Interviewer: The target is the N-terminal Rossmann domain of ketol-acid reductoisomerase (NADP(+)) from Corynebacterium glutamicum.

Target sequence: IELLYDADADLSLIQGRKVAIVGYGSQGHAHSQNLRDSGVEVVIGLREGSKSAEKAKEAGFEVKTTAEAAAWADVIMLLAPDTSQAEIFTNDIEPNLNAGDALLFGHGLNIHFDLIKPADDIIVGMVAPKGPGHLVRRQFVDGKGVPCLIAVDQDPTGTAQALTLSYAAAIGGARAGVIPT

Starting minibinder: MSELFRFFERMSEFAEDYDFEDEEDFEEFDALFEEVVDEFKKNPDDEEAAKKAEEKFEEFLRKHGIPQ

Predicted complex (target, then binder):
């Protein structure tokens, strides 16, 4: 099995993007805080009335509705509950995607079920840390990391693996090992 | 997928479902996690390390009275 590490990643790729994290739960708080600490511009996308909005604001993030965050961002990491992801995509994300944007997932379930089918000009991929969110955050703060899988489902630009690796490095995964699948 | 990576997935799912109220339990879980990461970095395909990691995780659960 081949592992990729920080030396294999170009952190400037994700640092040059506007990233929306949709969902501010266990994984969402870890992704967002680690990305911000890595110099990435991040907003949080949540539905109106979400109690998570207060926690995200207290952590210093700008909170937008999911649709507003998707319209703002070049990269969207969809970390809402799996049962809600298809609805959120269809109603809030899909109308706001532009050619060359990336839609990323924290695991591959919805991609494999064909429930979420972005247009051909959208990067689609996965960055899946293999640890609970509190360890993804805590390991990062300690200068360590949690291993990640990355995958590319759609790559209209020929750059998707480099981008997903850059994201994985920005959340600390390339400190511990990144497996491209 | 390596057996160590499958073990990370199991550990991750457990910790997402379980609320660590005791900081010492969390610290011990974190230390176990780091040990497994170290074994993964040495040889991600090491099946014996994966078996040992599972045994240590089960012992951790018993030691702290955490139901599974």
């Amino acid at each position: 099995i081949e592992l990729l590490y920080d030396a294999d990643a170009d952190l400037s790729l994700i640092q040059g993007r506007k990233v929306a994290i949709v969902g501010y739960g266990s994984q969402g708080h870890a992704h967002s805080q680690n990305l911000r600490d890595s110099g990435v511009e991040v907003v949080i996308g949540l539905r109106e009335g979400s109690k998570s909005a207060e926690k995200a604001k207290e952590a210093g993030f700008e909170v937008k509705t999911t649709a507003e965050a998707a319209a703002w961002a070049d990269v969207i990491m969809l970390l809402a509950p799996d049962t809600s992801q298809a609805e959120i995509f269809t109603n809030d994300i899909e109308p706001n995607l532009n050619a060359g944007d990336a839609l990323l997932f924290g695991h591959g379930l919805n991609i494999h079920f064909d429930l979420i089918k972005p247009a051909d000009d959208i990067i689609v991929g996965m960055v899946a840390p293999k640890g609970p969110g509190h360890l993804v955050r805590r390991q990062f703060v300690d200068g360590k990391g949690v291993p990640c899988l990355i995958a590319v489902d759609q790559d209209p630009t020929g750059t998707a693996q480099a981008l997903t690796l850059s994201y994985a490095a920005a959340i600390g995964g390339a400190r511990a090992g990144v497996i491209p699948t | 997928m390596s057996e160590l990576f499958r073990f990370f997935e199991r550990m991750s799912e457990f910790a997402e479902d379980y609320d660590f109220e005791d900081e010492e339990d969390f610290e011990e879980f974190d230390a176990l996690f780091e040990e497994v990461v170290d074994e993964f970095k040495k040889n991600p395909d090491d099946e014996e390390a994966a078996k040992k990691a599972e045994e240590k995780f089960e012992e951790f659960l018993r030691k702290h009275g955490i139901p599974q």

Designer: Every structure and effect here is a computed prediction, unconfirmed by experiment.

Interviewer: What comes of mutating the binder from A to G at position 15 and V to L at position 37?

Designer: The predicted effect is positive, so both mutations enter the running best. In helix 2, V37 only grazes the target, while the longer leucine rests against the target's Q139 and P147. In helix 1, glycine gives up most of alanine's contact with target P132. Leucine's reach may supply the gain, but the two mutations are not separated.

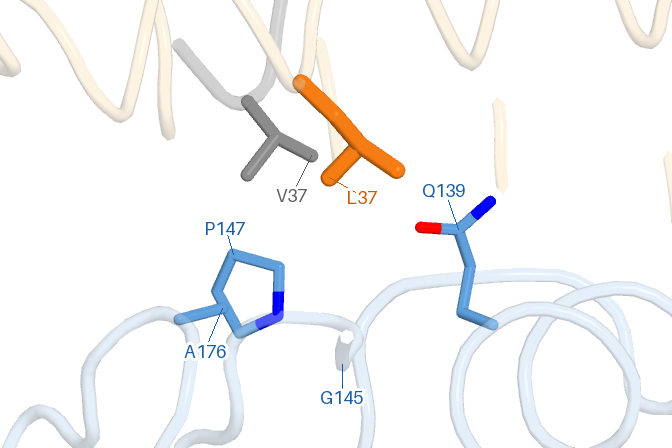
V to L at position 37, with the old side chain gray, the new one orange, and target Q139, G145, P147 and A176 blue. The close-ups each come from a single predicted structure, whose polar contacts are dashed; the discussion ignores those that don't recur across predictions.

Interviewer: How about E to D at position 16?

Designer: That design scores below the running best, and E16 stays. Either acid in this helix 1 position hydrogen-bonds to the target's S26, Q27 and G133 backbone and lies against P132. Elsewhere, binder D30 stops packing against target H134. The shorter aspartate may make the same bonds with poorer geometry, though its contacts alone don't explain the drop.

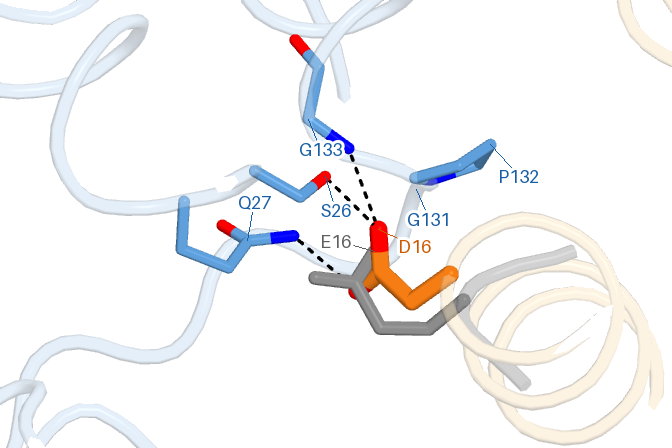
E to D at position 16, beside target S26, Q27, P132 and G133.

Interviewer: And F to Q at position 8 with F to W at position 40?

Designer: The pair scores above the running best and is carried forward. Q8, in helix 1, keeps phenylalanine's contact with target P147 and adds a hydrogen bond to the backbone of target K130. W40, in helix 2, still covers the target's L3 and P147, but also reaches I179 and bonds to the A176 backbone. Each adds a hydrogen-bond donor that phenylalanine lacks, so either or both could be responsible.

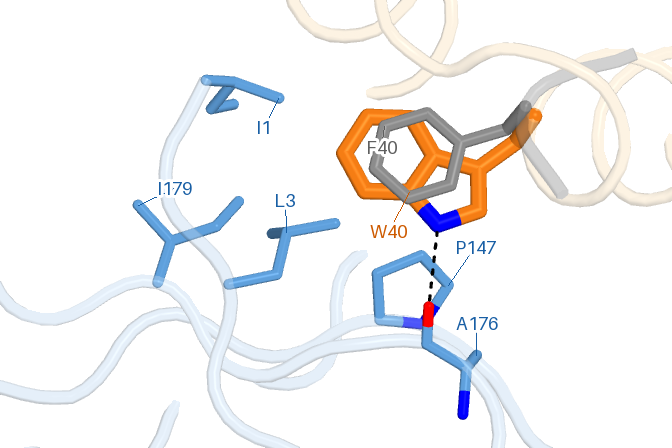
F to W at position 40, among target I1, L3, P147, A176 and I179.

Interviewer: What does E to K at position 21 do?

Designer: The predicted effect is about neutral, and the mutation is not kept. Neither residue in this binder loop has a lasting contact with the target, which probably explains why reversing the charge matters so little.

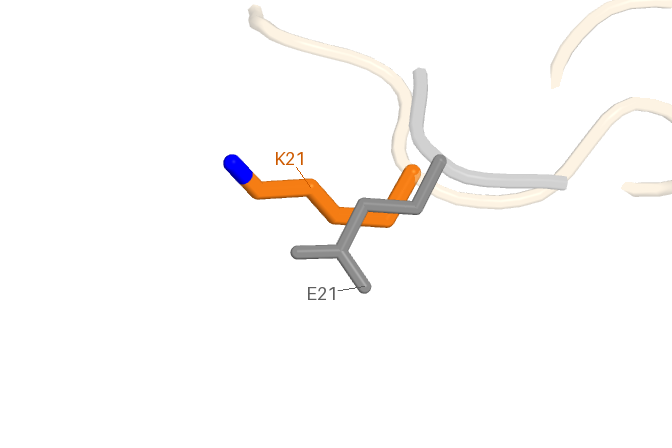
E to K at position 21, with no target residue near enough to draw.

Interviewer: What about E to D at position 16, now with Q8 and W40 in the binder?

Designer: Again the predicted effect is negative, so glutamate remains. Aspartate keeps the existing contacts and adds a hydrogen bond to target Q27, which E16 lacks in this background. Binder F29 also meets target P132. These extra contacts leave the decline unexplained.

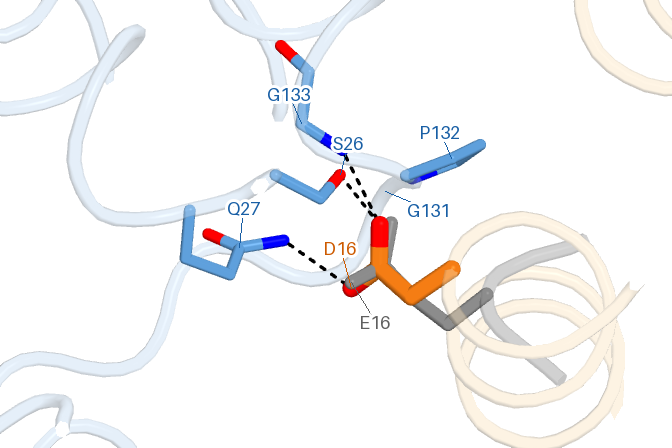
E to D at position 16, near target S26, Q27, P132 and G133.

Interviewer: How does F to H at position 33 fare?

Designer: It scores far below the running best and is dropped. From helix 2, F33 lays its ring against the target's G131, P132 and L135. With histidine, the binder cannot be placed reliably, so there are no new contacts to interpret. A smaller, polar ring presumably suits that largely nonpolar patch poorly.

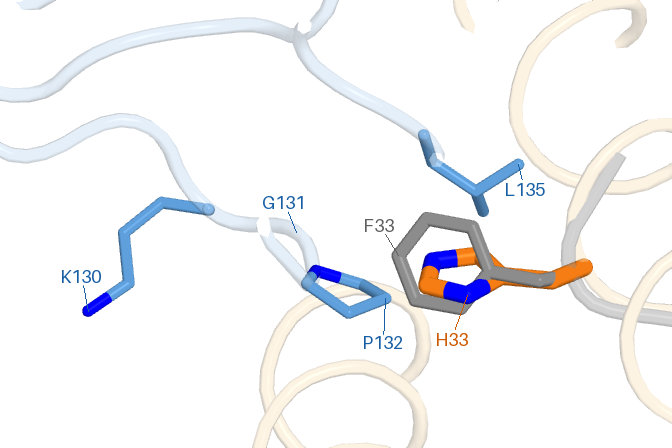
F to H at position 33, with target K130, G131, P132 and L135.

Interviewer: And F to M at position 33, together with D to S at position 45?

Designer: The predicted effect is strongly negative, and neither is kept. Methionine holds on to the target's P132 and L135 but misses G131. In the loop after helix 2, serine loses aspartate's contact with target I1. Binder D30 also stops packing against target H134 and L135, and binder W40 loses its backbone bond. A flexible chain may be a poor substitute for a flat ring, although the loop mutation could share the blame.

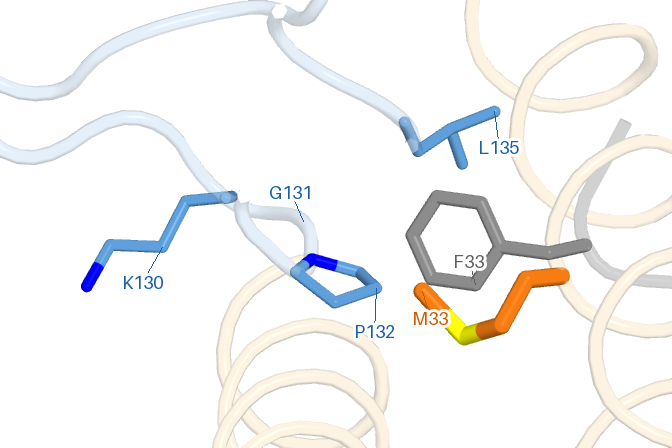
F to M at position 33, near target G131, P132 and L135.

Interviewer: What happens with F to L at position 33 and E to T at position 34?

Designer: This design scores far below the running best, which stands. Before the mutations, F33 covers its patch and E34 forms a salt bridge with target R138. Afterward, no dependable binding arrangement emerges. Leucine lacks the aromatic face, while threonine removes the charge and is less suited to a helix, so both could contribute.

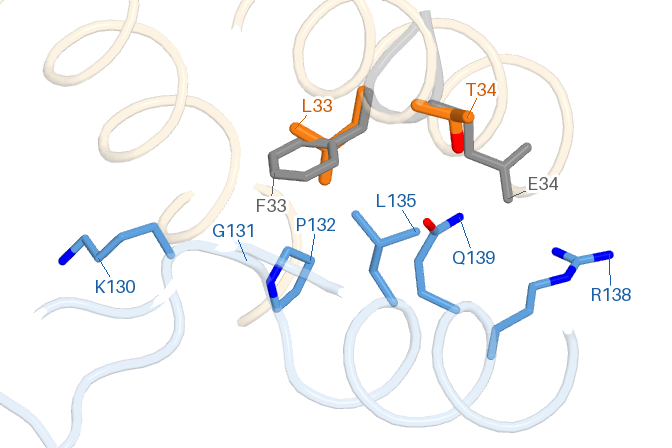
F to L at position 33 and E to T at position 34, with target G131, P132, L135 and R138.

Interviewer: And F to M at position 33 with E to P at position 34?

Designer: The pair has a large negative predicted effect and is discarded. The same ring and acid are removed, and the binder's placement is again uncertain. Proline lacks the backbone hydrogen that a helix uses for bonding, so it may also distort helix 2.

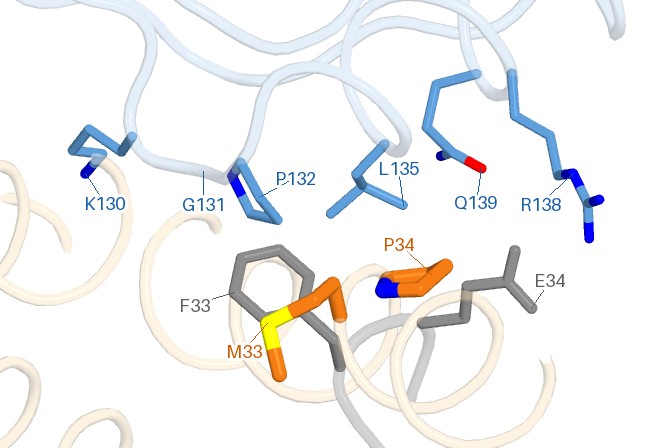
F to M at position 33 and E to P at position 34, with target G131, P132, L135 and R138.

Interviewer: What about E to Y at position 34 alone?

Designer: It scores below the running best, so E34 stays. Tyrosine leans on the target's L135 and Q139 but gives up the salt bridge to R138. I infer that an acid near that arginine is worth more than the added packing.

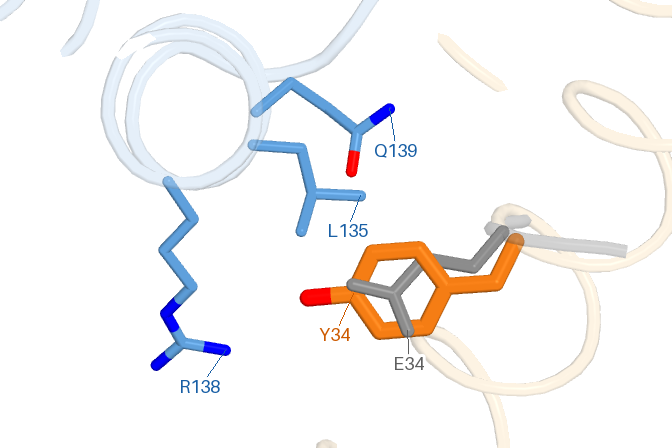
E to Y at position 34, beside target L135, R138 and Q139.

Interviewer: What follows from A to L at position 53?

Designer: The predicted effect is positive, and L53 joins the running best. Neither residue at this helix 3 position touches the target consistently. Elsewhere, binder M1 gains contact with target L149, and binder E16 recovers its bond to target Q27. Leucine might firm up the binder's own fold, but that is a guess about an indirect effect.

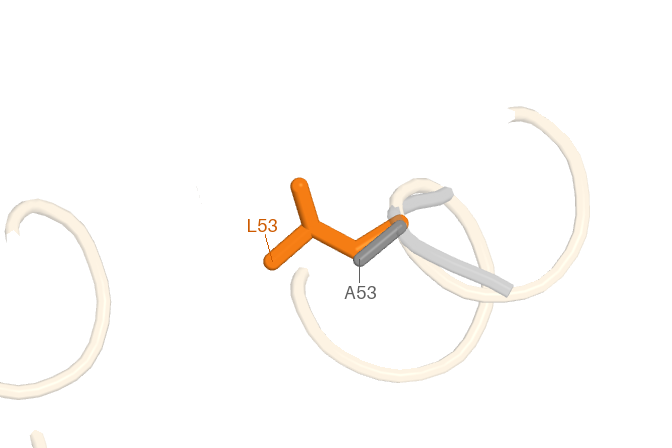
A to L at position 53, with no target residue close enough to show.

Interviewer: And F to M at position 26?

Designer: This one scores above the running best and is kept. F26, in helix 2, sits against target H134, whereas methionine only brushes it. No new contact accounts for the gain. Perhaps a slimmer, flexible side chain is easier to accommodate there.

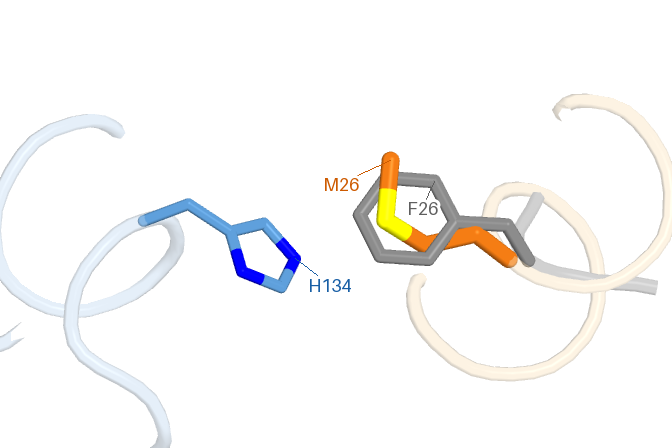
F to M at position 26, next to target H134.

Interviewer: How does F to H at position 33 do in this background?

Designer: It scores far below the running best, so F33 is retained. This time the contacts can be read: histidine touches target L135 but loses G131 and P132. That supports the idea that this position needs to cover the whole patch.

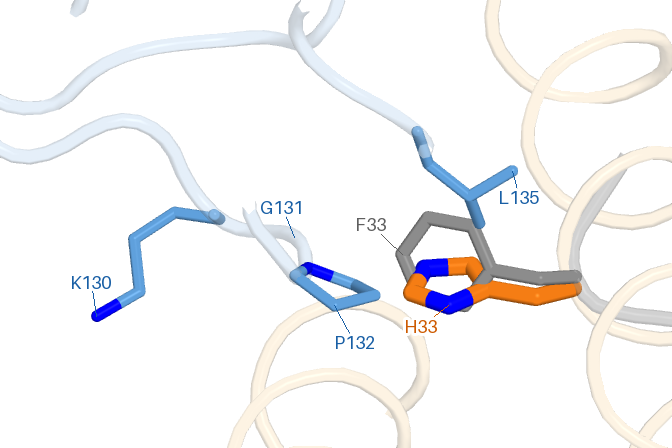
F to H at position 33, alongside target G131, P132 and L135.

Interviewer: What about M to F at position 1 and L to T at position 37?

Designer: The predicted effect is strongly negative, and both are set aside. At the binder's N-terminus, phenylalanine meets the target's L149 and I179 just as methionine does. Threonine, however, only skims target Q139 and G145, where leucine rests against Q139. Lost reach at position 37 is a plausible cause, recalling the starting valine, but neither mutation is isolated.

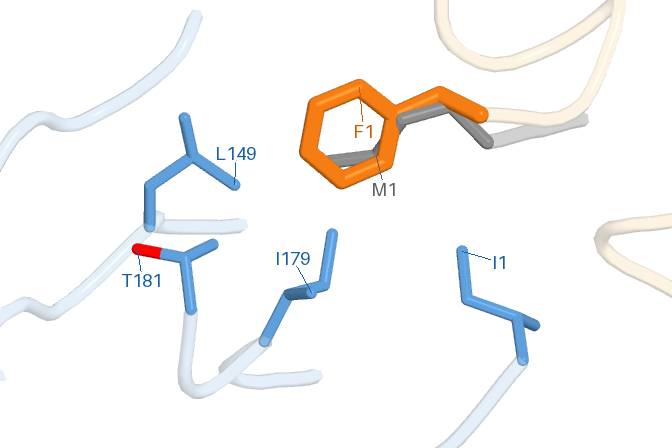
M to F at position 1, among target I1, L149, I179 and T181.

Interviewer: And E to I at position 9 with E to D at position 16?

Designer: Together they score below the running best and are not adopted. In helix 1, isoleucine still touches target K130 but cannot form E9's salt bridge with it. D16 keeps the hydrogen bonds while losing glutamate's packing against target Q27. Aspartate is unfavorable alone in earlier designs, so the cost of losing the salt bridge is unclear.

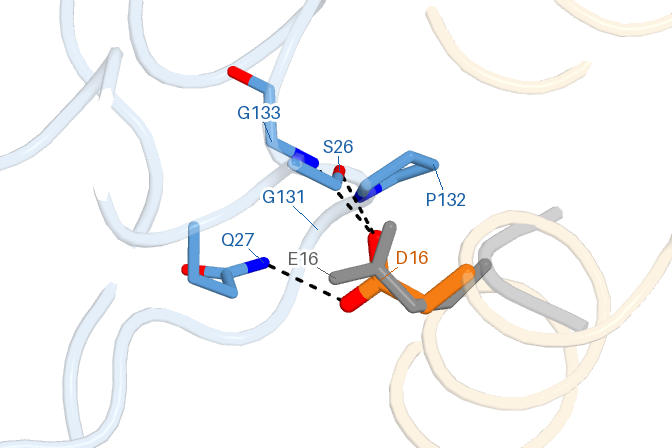
E to D at position 16, with target S26, Q27 and G133.

Interviewer: Which design is best overall?

Designer: The one carrying Q8, G15, M26, L37, W40 and L53. It scores far above the start, and its interface is predicted with confidence.

Final sequence: MSELFRFQERMSEFGEDYDFEDEEDMEEFDALFEEVLDEWKKNPDDEEAAKKLEEKFEEFLRKHGIPQ

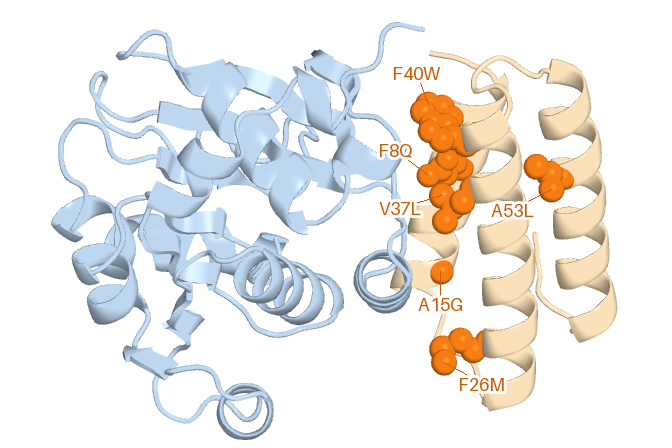
The final complex, with the target pale blue, the binder pale orange and side chains that differ from the start as orange spheres.

Interviewer: What does this target want from a binder?

Designer: Most clearly, the predictions favor phenylalanine at binder position 33, spanning the target's G131, P132 and L135. They also prefer glutamate to aspartate at position 16, facing target S26, Q27 and G133. With support only from paired mutations, they favor leucine's reach at 37 and side chains that both pack and bond to the target's backbone, Q8 and W40.

In the best design, binder M1 and F5 cover target L149 and I179, binder P44 and D45 meet the target's N-terminus, and binder S12 bonds to the target's G131 backbone. The binder's acids E9 and D30 pair with target K130 and R138, respectively. M26 and L53 are favored despite little or no direct contact.

The predictions argue against histidine at 33, aspartate at 16 and tyrosine in place of the acid at 34. Less certainly, since these come in pairs, they disfavor aliphatic residues at 33, threonine or proline at 34, and a short side chain at 37.